# Fitting a nanobody to a RelE/ParE family toxin

How can a nanobody grip a surface that mixes nonpolar helical side chains, a charged arginine and the backbone of a strand? It must cover the greasy groups while replacing the hydrogen bonds that polar groups lose when water is displaced. The target posing this problem is a RelE/ParE family toxin of a type II toxin-antitoxin system from Lactiplantibacillus nangangensis. All structures and binding effects here are computed predictions, not experimental measurements.

Target sequence: MYAITSYSAQSDYDEIALFFTRLSQSHQQADVALMRKITHQLNLLAELAPQLGMPHSKKLKGLRYSLYELRPIPERIFYTITTDNQIILLHHYTKRQNKTNSRQIKTAIRHYDVWLKRKEFLQ

Starting nanobody: QVQLQESGGGLVQPGGSLRLSCAASGFNFDFFDMRWYRQAPGEEREFVAFISNSGSSTNYADSVKGRFTISRDNGKNTLYLQMNSLKPEDTAVYFCVARLLENFPSWGQGTQVTVSS

In silico complex, binder last:
């Protein structure tokens, strides 16, 4: 079983945790439904990663890291799997078009670069 | 804001029973897997029991298996721990925990359970 954590910026800003907190406190039907999808997919991810696939997750191609996209439609949550059976949620966004948003992928990669530097320094 | 409040602790003789409650507020309780942990004086926090968000899956530490039962009532936003056949080594502060992310748990304040003659 994989442990799931989220990336936080140096300022203790954790966009994933704030997003989940907002959804978990909402009474709006769309937010409740989205949070149910997210919790279901996180449970599957903790159990089955890296073997989790469509429709819940896909591996992104052509990148310098093994990067995955969790798909609680219409949201996307980028994550990677580390060697210590840890999953890092790196970035989320709402997908408004069927086109892959390269800017969002670059953000996730930047977050993972920062996370890797912190891990190297602390070890 | 997320709040978890435990109750139902106290002093009980060996072989006795207690039922702990954890009242949740400030969030949609039924989204979260819930856990009980305990901490004896001078020791690290120890896992006790797990229940999934729907209540369909449970897991227990070997030291309490067969004696403790975790349950939840999502209609009342409450988590429970039924503790039977209590032993002196069960003496600890008991905490409920809501966790979706490893680095972002929500802990209760804790309730004291003392098992003594």
């Amino acid at each position: 079983m994989y442990a799931i954590t989220s990336y936080s910026a140096q300022s203790d800003y954790d966009e994933i945790a704030l997003f989940f907190t907002r959804l978990s406190q909402s009474h709006q039907q769309a937010d409740v439904a989205l949070m149910r999808k997210i919790t279901h997919q996180l449970n599957l991810l903790a159990e089955l990663a890296p073997q989790l696939g469509m429709p819940h997750s896909k591996k992104l191609k052509g990148l310098r890291y093994s990067l995955y996209e969790l798909r609680p439609i219409p949201e996307r949550i980028f994550y990677t799997i580390t060697t210590d059976n840890q999953i890092i949620l790196l970035h989320h966004y709402t997908k408004r078009q069927n086109k892959t948003n390269s800017r969002q992928i670059k953000t996730a990669i930047r977050h993972y670069d920062v996370w890797l530097k912190r891990k190297e320094f602390l070890q | 804001q997320v709040q978890l409040q435990e109750s139902g602790g106290g002093l009980v003789q060996p072989g006795g029973s207690l039922r702990l409650s954890c009242a949740a507020s400030g969030f949609n309780f039924d989204f979260f897997d819930m856990r009980w942990y305990r901490q004896a004086p001078g020791e690290e926090r120890e896992f006790v029991a797990f229940i999934s968000n729907s209540g369909s899956s449970t897991n227990y530490a070997d030291s309490v298996k067969g004696r403790f039962t975790i349950s939840r009532d999502n209609g009342k936003n409450t988590l429970y721990l039924q503790m039977n056949s209590l032993k002196p080594e069960d003496t600890a502060v008991y905490f409920c925990v809501a966790r979706l992310l490893e680095n972002f748990p929500s802990w209760g304040q804790g309730t004291q359970v003392t098992v003594s003659s």

Numbering runs sequentially along each chain, without an antibody scheme. Initially, the binder's CDR1 loop lies against target Ser24, Val32, Met35 and Arg36, while CDR3 meets helical target residues Ala17, Phe20 and Leu42 and the strand from Ile4 to Ser6. Every substitution is in the binder, and each mutant is made from and compared with the working design, the best so far.

1. With Asn28→Leu, predicted association deteriorates sharply. Asn28 hydrogen-bonds to the backbone of target Ser24 and Ser26, and the mutant cannot be placed reliably. A leucine side chain forms no hydrogen bonds, and in this sequence context apparently nothing compensates.

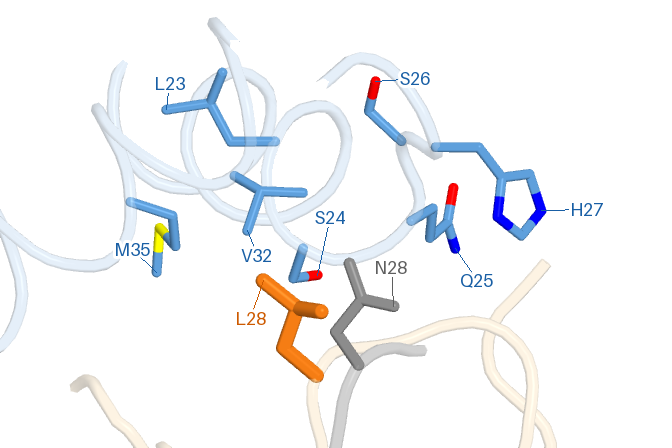
Asn28→Leu near target Ser24, Ser26 and Val32, with the old side chain gray, the new one orange and target residues blue. These views use one predicted model apiece and draw its polar contacts as dashes; some don't hold up in repeat predictions, and the text doesn't count them.

2. Given Asn28→Ile, Asp30→Gln, Leu101→Phe and Asn103→His, expected binding is greatly diminished. Neutral glutamine cannot reproduce Asp30's salt bridge to target Arg36, but the new pose is uncertain and no single substitution can be blamed.

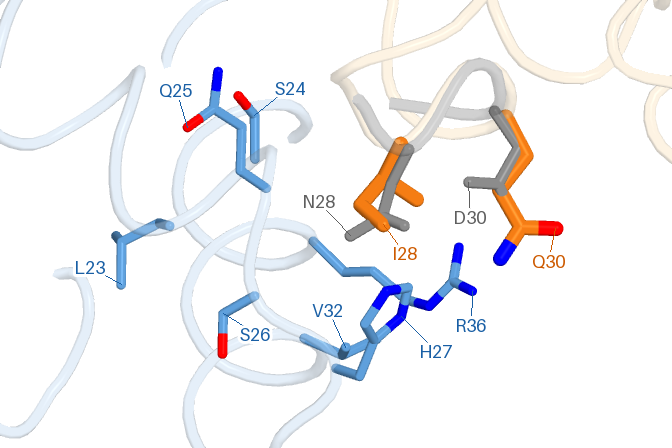
Asn28→Ile and Asp30→Gln, overlaid on the earlier pose near target Ser24 and Arg36.

3. Once Gly26→Ser, Phe32→Leu, Leu100→Trp and Asn103→Phe are introduced, predicted affinity is much lower. No dependable complex emerges. Phenylalanine lacks the amide that Asn103 offers target Thr5 and Ser6, and tryptophan may crowd target Phe20 and Leu42.

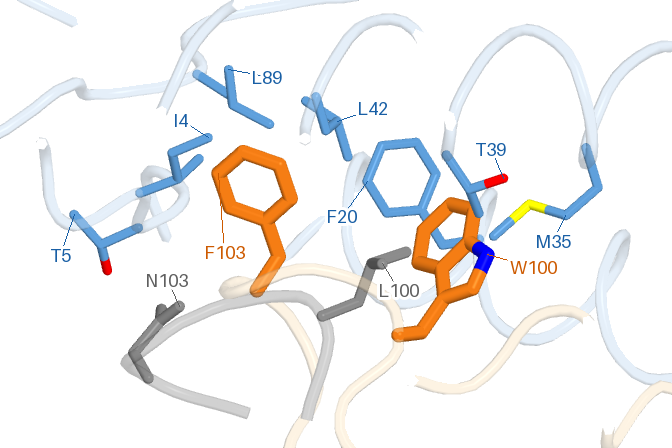
Asn103→Phe and Leu100→Trp, overlaid on the earlier pose near target Thr5, Phe20 and Leu42.

4. Leu100→Phe is a large setback for modelled binding. Leu100 rests against target Phe20 and Leu42. Its replacement is also nonpolar yet leaves the pose unresolved, suggesting that shape matters here.

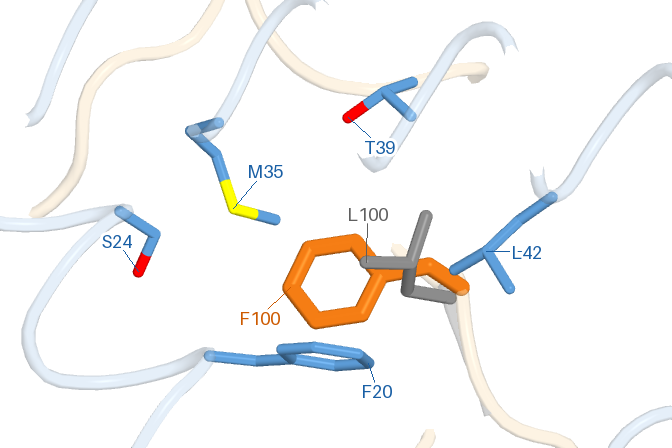
Leu100→Phe beside target Phe20, Met35 and Leu42.

5. For Asp30→Ser, Phe32→Leu, Leu100→Ser and Glu102→Lys, computed affinity is far below the working design's. The mutant, whose placement is unclear, gives up both the charge facing target Arg36 and the nonpolar side chain facing target Phe20. Either loss could contribute.

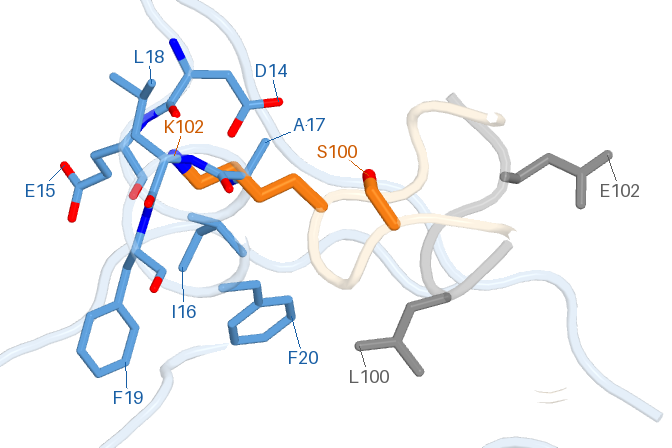
Glu102→Lys and Leu100→Ser, overlaid on the earlier pose with target Asp14 through Phe20.

6. For Leu100→Pro, the prediction is a large loss of affinity, with no convincing pose. Proline restricts the backbone and probably cannot reach target Phe20 and Leu42 as leucine does.

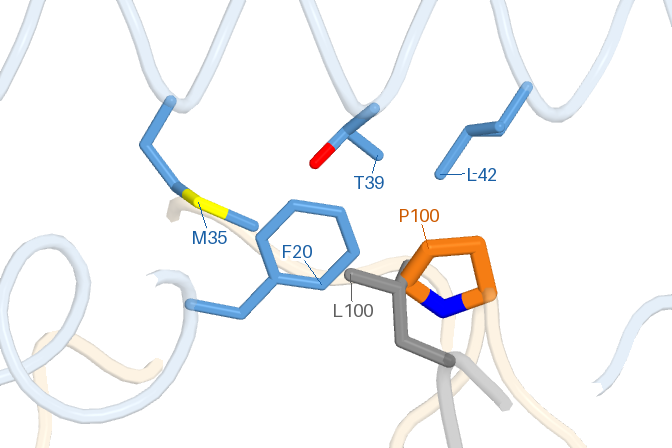
Leu100→Pro beside target Phe20, Met35 and Leu42.

7. With Phe31→Val, modelled association deteriorates. Valine still touches target Val32, Met35 and Arg36 but no longer reaches Ser24. Binder Asp33 gains a hydrogen bond to target Asn43, apparently too little to offset the lost packing.

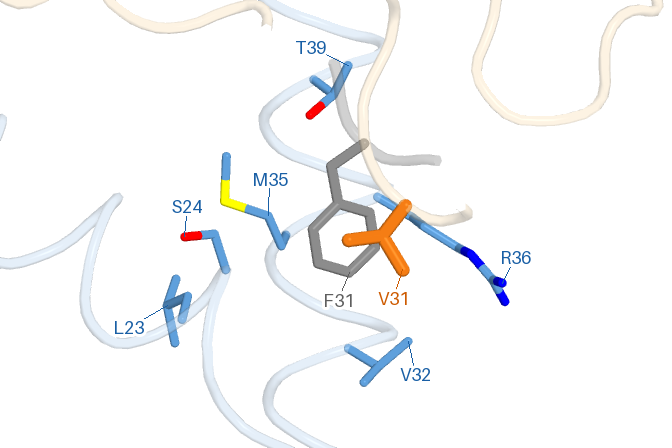
Phe31→Val among target Ser24, Val32, Met35 and Arg36.

8. Given Gly26→Glu, expected binding is essentially unaltered. Either residue only grazes target Gln25. Binder Phe31 gains contact with target Thr39, and binder Leu101 with target Ser6, without evident benefit, so glycine stays.

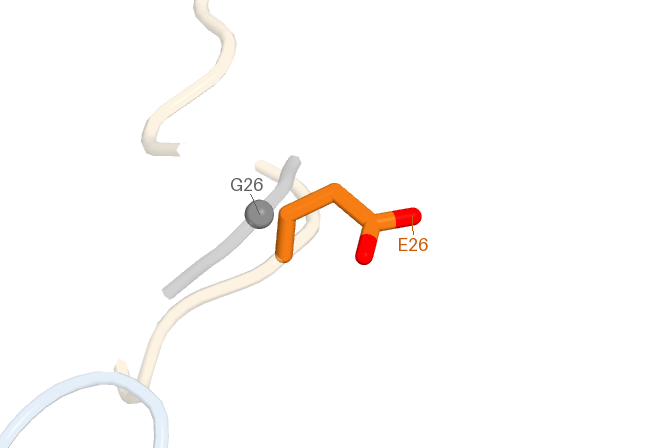
Gly26→Glu, with no target residue close enough to draw.

9. Once Phe27→Ser, Asp33→Leu, Leu101→Phe and Asn103→Leu are present, predicted affinity is lower. Leu101 had covered target Ala17 and Phe20, and Asn103 had bonded to target Thr5 and Ser6. Disturbing either is a plausible cost, but the new contacts are uncertain.

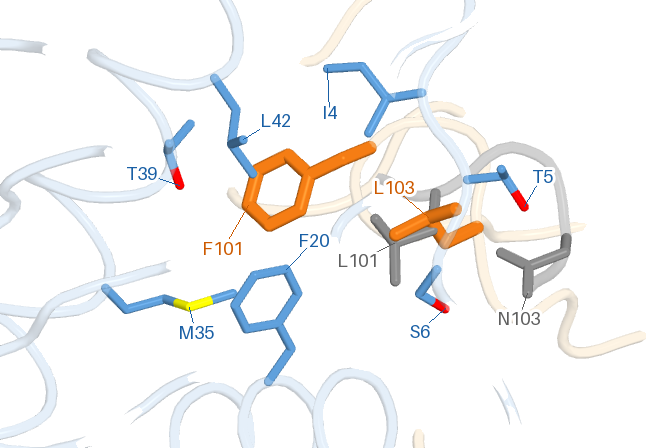
Leu101→Phe and Asn103→Leu near target Thr5, Ser6 and Phe20.

10. Together, Gly26→Glu, Asn28→Ser, Asp30→Glu and Phe104→Gly are a major predicted setback and yield no reliable pose. Gly26→Glu was neutral alone, so suspicion falls on the others, which alter the partners of target Ser24, Arg36 and Ala17.

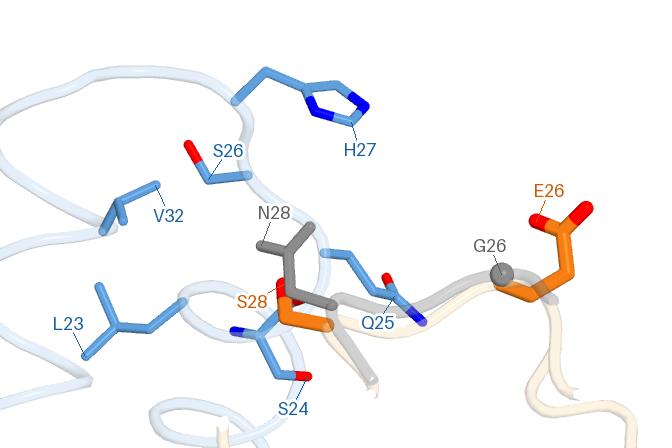
Asn28→Ser and Gly26→Glu, overlaid on the earlier pose near target Ser24, Gln25 and Ser26.

11. For Asn53→Gly, computed affinity falls far below the working design's, and the pose becomes uncertain. This CDR2 asparagine only brushes target Thr39 and Asn43, so its contacts do not explain the loss.

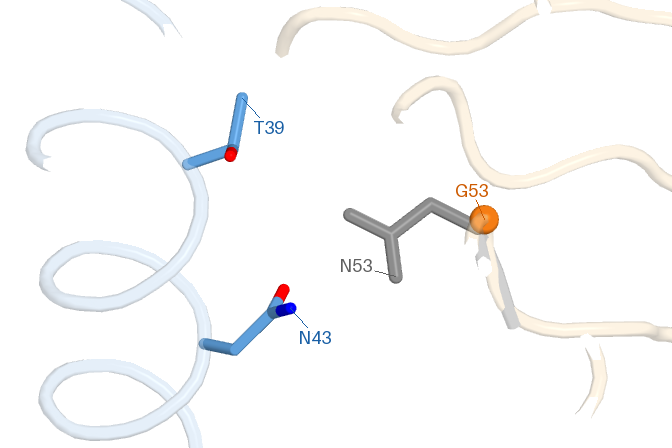
Asn53→Gly, overlaid on the earlier pose near target Thr39 and Asn43.

12. For Phe104→Leu, the prediction is a gain of affinity. Both side chains touch target Ala17, but the smaller one may let CDR3 settle differently: binder Leu101 leaves target Ala17 for Ile4 and Leu89. Binder Asn53 gains a hydrogen bond to target Asn43, while binder Asn103 loses one to target Thr5. This mutant becomes the working design.

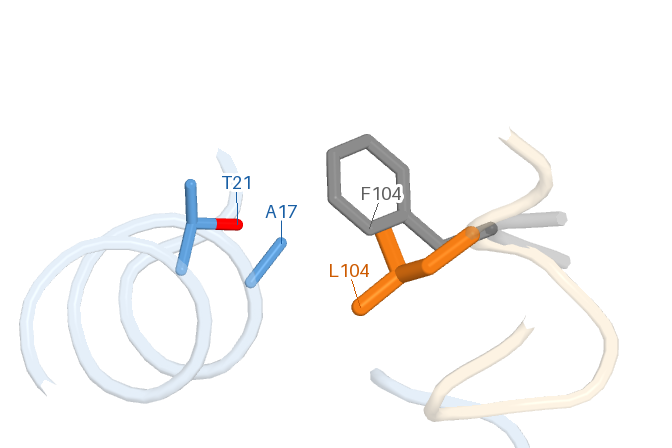
Phe104→Leu beside target Ala17 and Thr21.

13. With Leu100→Ile, Glu102→Asp, Asn103→Leu and Leu104→Asn, predicted association deteriorates severely. The pose is doubtful, but polarity looks mismatched: leucine replaces a hydrogen-bond partner of target Ser6 and Asp14, and an amide replaces the nonpolar cover on target Ala17.

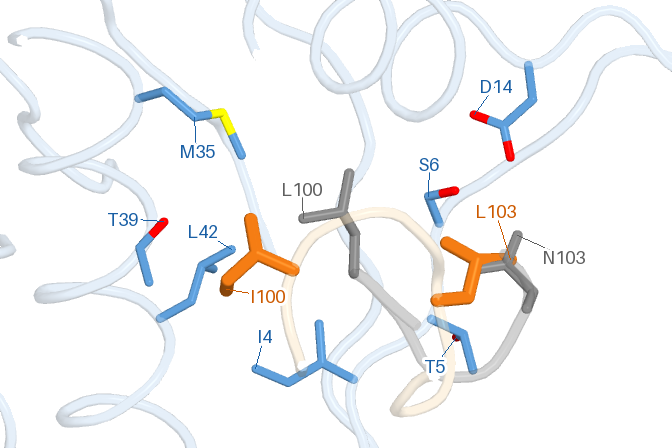
Asn103→Leu and Leu100→Ile near target Ser6, Asp14 and Met35.

14. Given Asn28→Leu, Phe31→Val, Asp33→Ser and Pro105→Lys, expected binding is greatly improved. Leu28 loses asparagine's side-chain hydrogen bonds but keeps the backbone bond to target Ser24 and adds packing against target Val32 and Met35. Val31 retains target Met35, Arg36 and Thr39 while releasing Ser24 and Val32. Binder Glu102 gains packing against target Ala3 and Ile4, and binder Asn103 regains its bond to target Thr5. Asn28→Leu and Phe31→Val each hurt alone, so perhaps valine vacates space that leucine fills. However, Ser33 and Lys105, which like their predecessors make no steady contact, could act indirectly, as could the inherited Leu104. All four substitutions are carried forward.

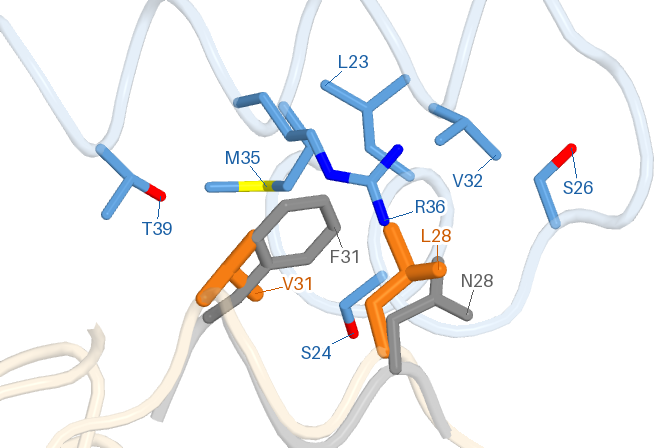
Asn28→Leu and Phe31→Val against target Ser24, Val32, Met35 and Arg36.

15. Once Phe27→Ile, Leu100→Ala, Leu101→Phe and Leu104→Ile are introduced, predicted affinity is much lower. The three leucines had covered target Ile4, Ala17, Phe20, Met35 and Leu89. Reshaping them together may spoil that fit, though no trustworthy pose shows how.

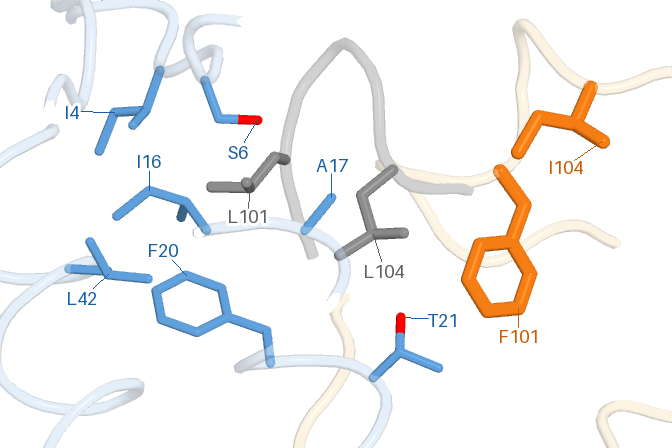
Leu101→Phe and Leu104→Ile, overlaid on the earlier pose near target Ile4, Ala17 and Phe20.

16. Val31→Asn, Asn53→Ser, Leu101→Phe and Leu104→Phe amount to a large computed setback, with the placement unresolved. They put an amide by target Met35, shorten the partner of target Asn43 and add bulk near target Phe20, any of which might hurt.

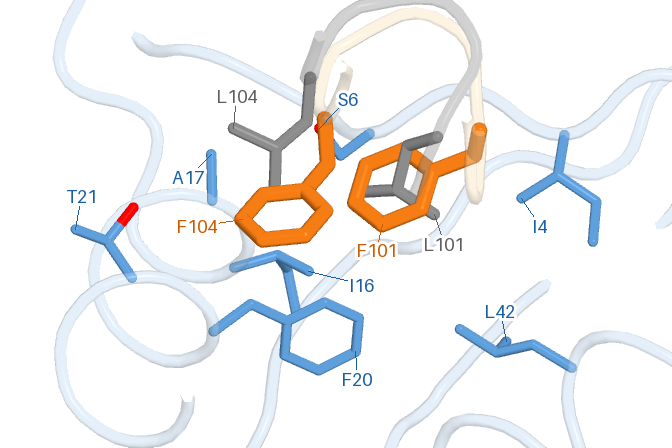
Leu101→Phe and Leu104→Phe near target Ile4, Ala17 and Phe20.

17. For Phe27→Gln, modelled affinity is far below the working design's. Phe27 merely skims target Ser24 and Gln25, whereas Gln27 hydrogen-bonds to target Gln29 and Arg36 and touches Val32. Despite further new packing, binder Leu28 loses its backbone bond to target Ser24, binder Phe32 leaves that serine, and binder Asn53 releases target Asn43. Phenylalanine may therefore help position CDR1.

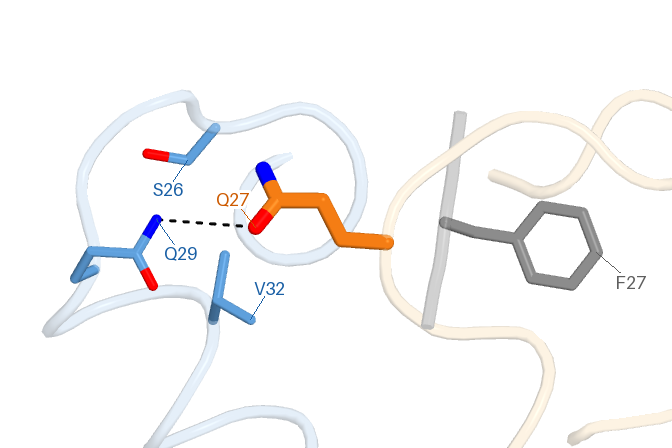
Phe27→Gln near target Ser26, Gln29 and Val32, with the old binder overlaid on the new pose.

18. For Val31→Ser, Leu101→Gln, Glu102→Thr and Leu104→Tyr, the prediction is a large loss of affinity. No clear pose emerges, but polar groups probably suit target Met35, Ile4 and Phe20 less well than the aliphatic side chains they replace.

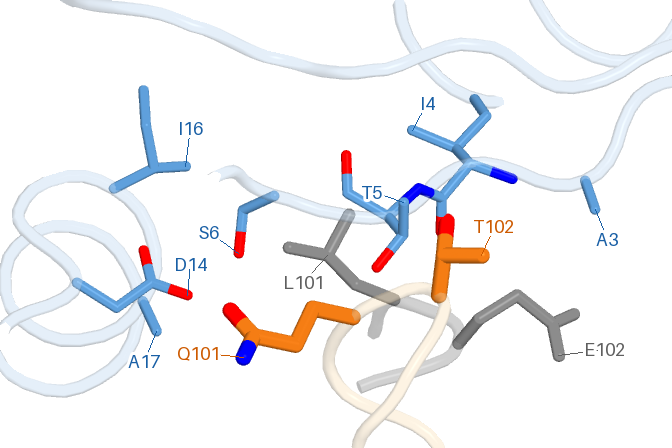
Leu101→Gln and Glu102→Thr, overlaid on the earlier pose near target Ala3 through Ser6.

The best design is mutant 14, carrying Asn28→Leu, Phe31→Val, Asp33→Ser, Phe104→Leu and Pro105→Lys. Its interface is confidently modelled, and its predicted binding is far better than the starting nanobody's.

Final sequence: QVQLQESGGGLVQPGGSLRLSCAASGFLFDVFSMRWYRQAPGEEREFVAFISNSGSSTNYADSVKGRFTISRDNGKNTLYLQMNSLKPEDTAVYFCVARLLENLKSWGQGTQVTVSS

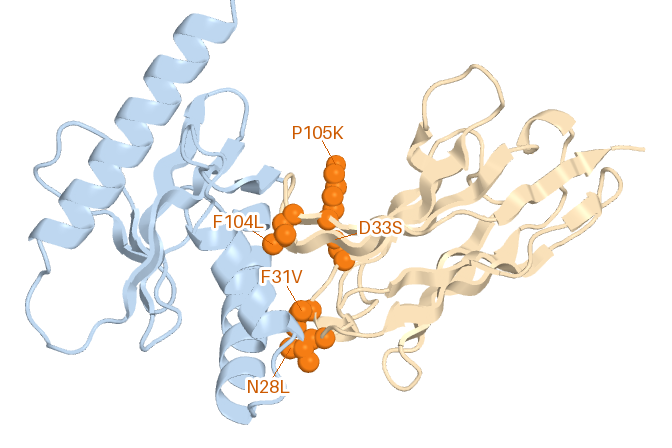
The final complex, with the target pale blue, the binder pale orange and side chains that differ from the start as orange spheres.

For this target, the predictions favor aliphatic side chains on the nonpolar surface. In CDR1, Leu28 and Val31 jointly cover target Val32, Met35 and Thr39, though they succeed only in the combination that includes Ser33 and Lys105. In CDR3, Leu100 meets target Met35, Leu101 meets target Ile4, Phe20 and Leu89, and Leu104 meets target Ala17 and Phe20.

The favored design surrounds this packing with polar partners: an acid at 30 for target Arg36, an amide at 53 for target Asn43, another at 103 for target Thr5, Ser6 and Asp14, and backbone bonds from 28 and 102 to target Ser24 and Ile4. The predictions disfavor phenylalanine or proline at 100 and, on weaker evidence from combined substitutions, aromatic or polar residues at 101 and nonpolar ones at 103. They also caution against treating binder Phe27 and Asn53 as expendable because their initial contacts are light.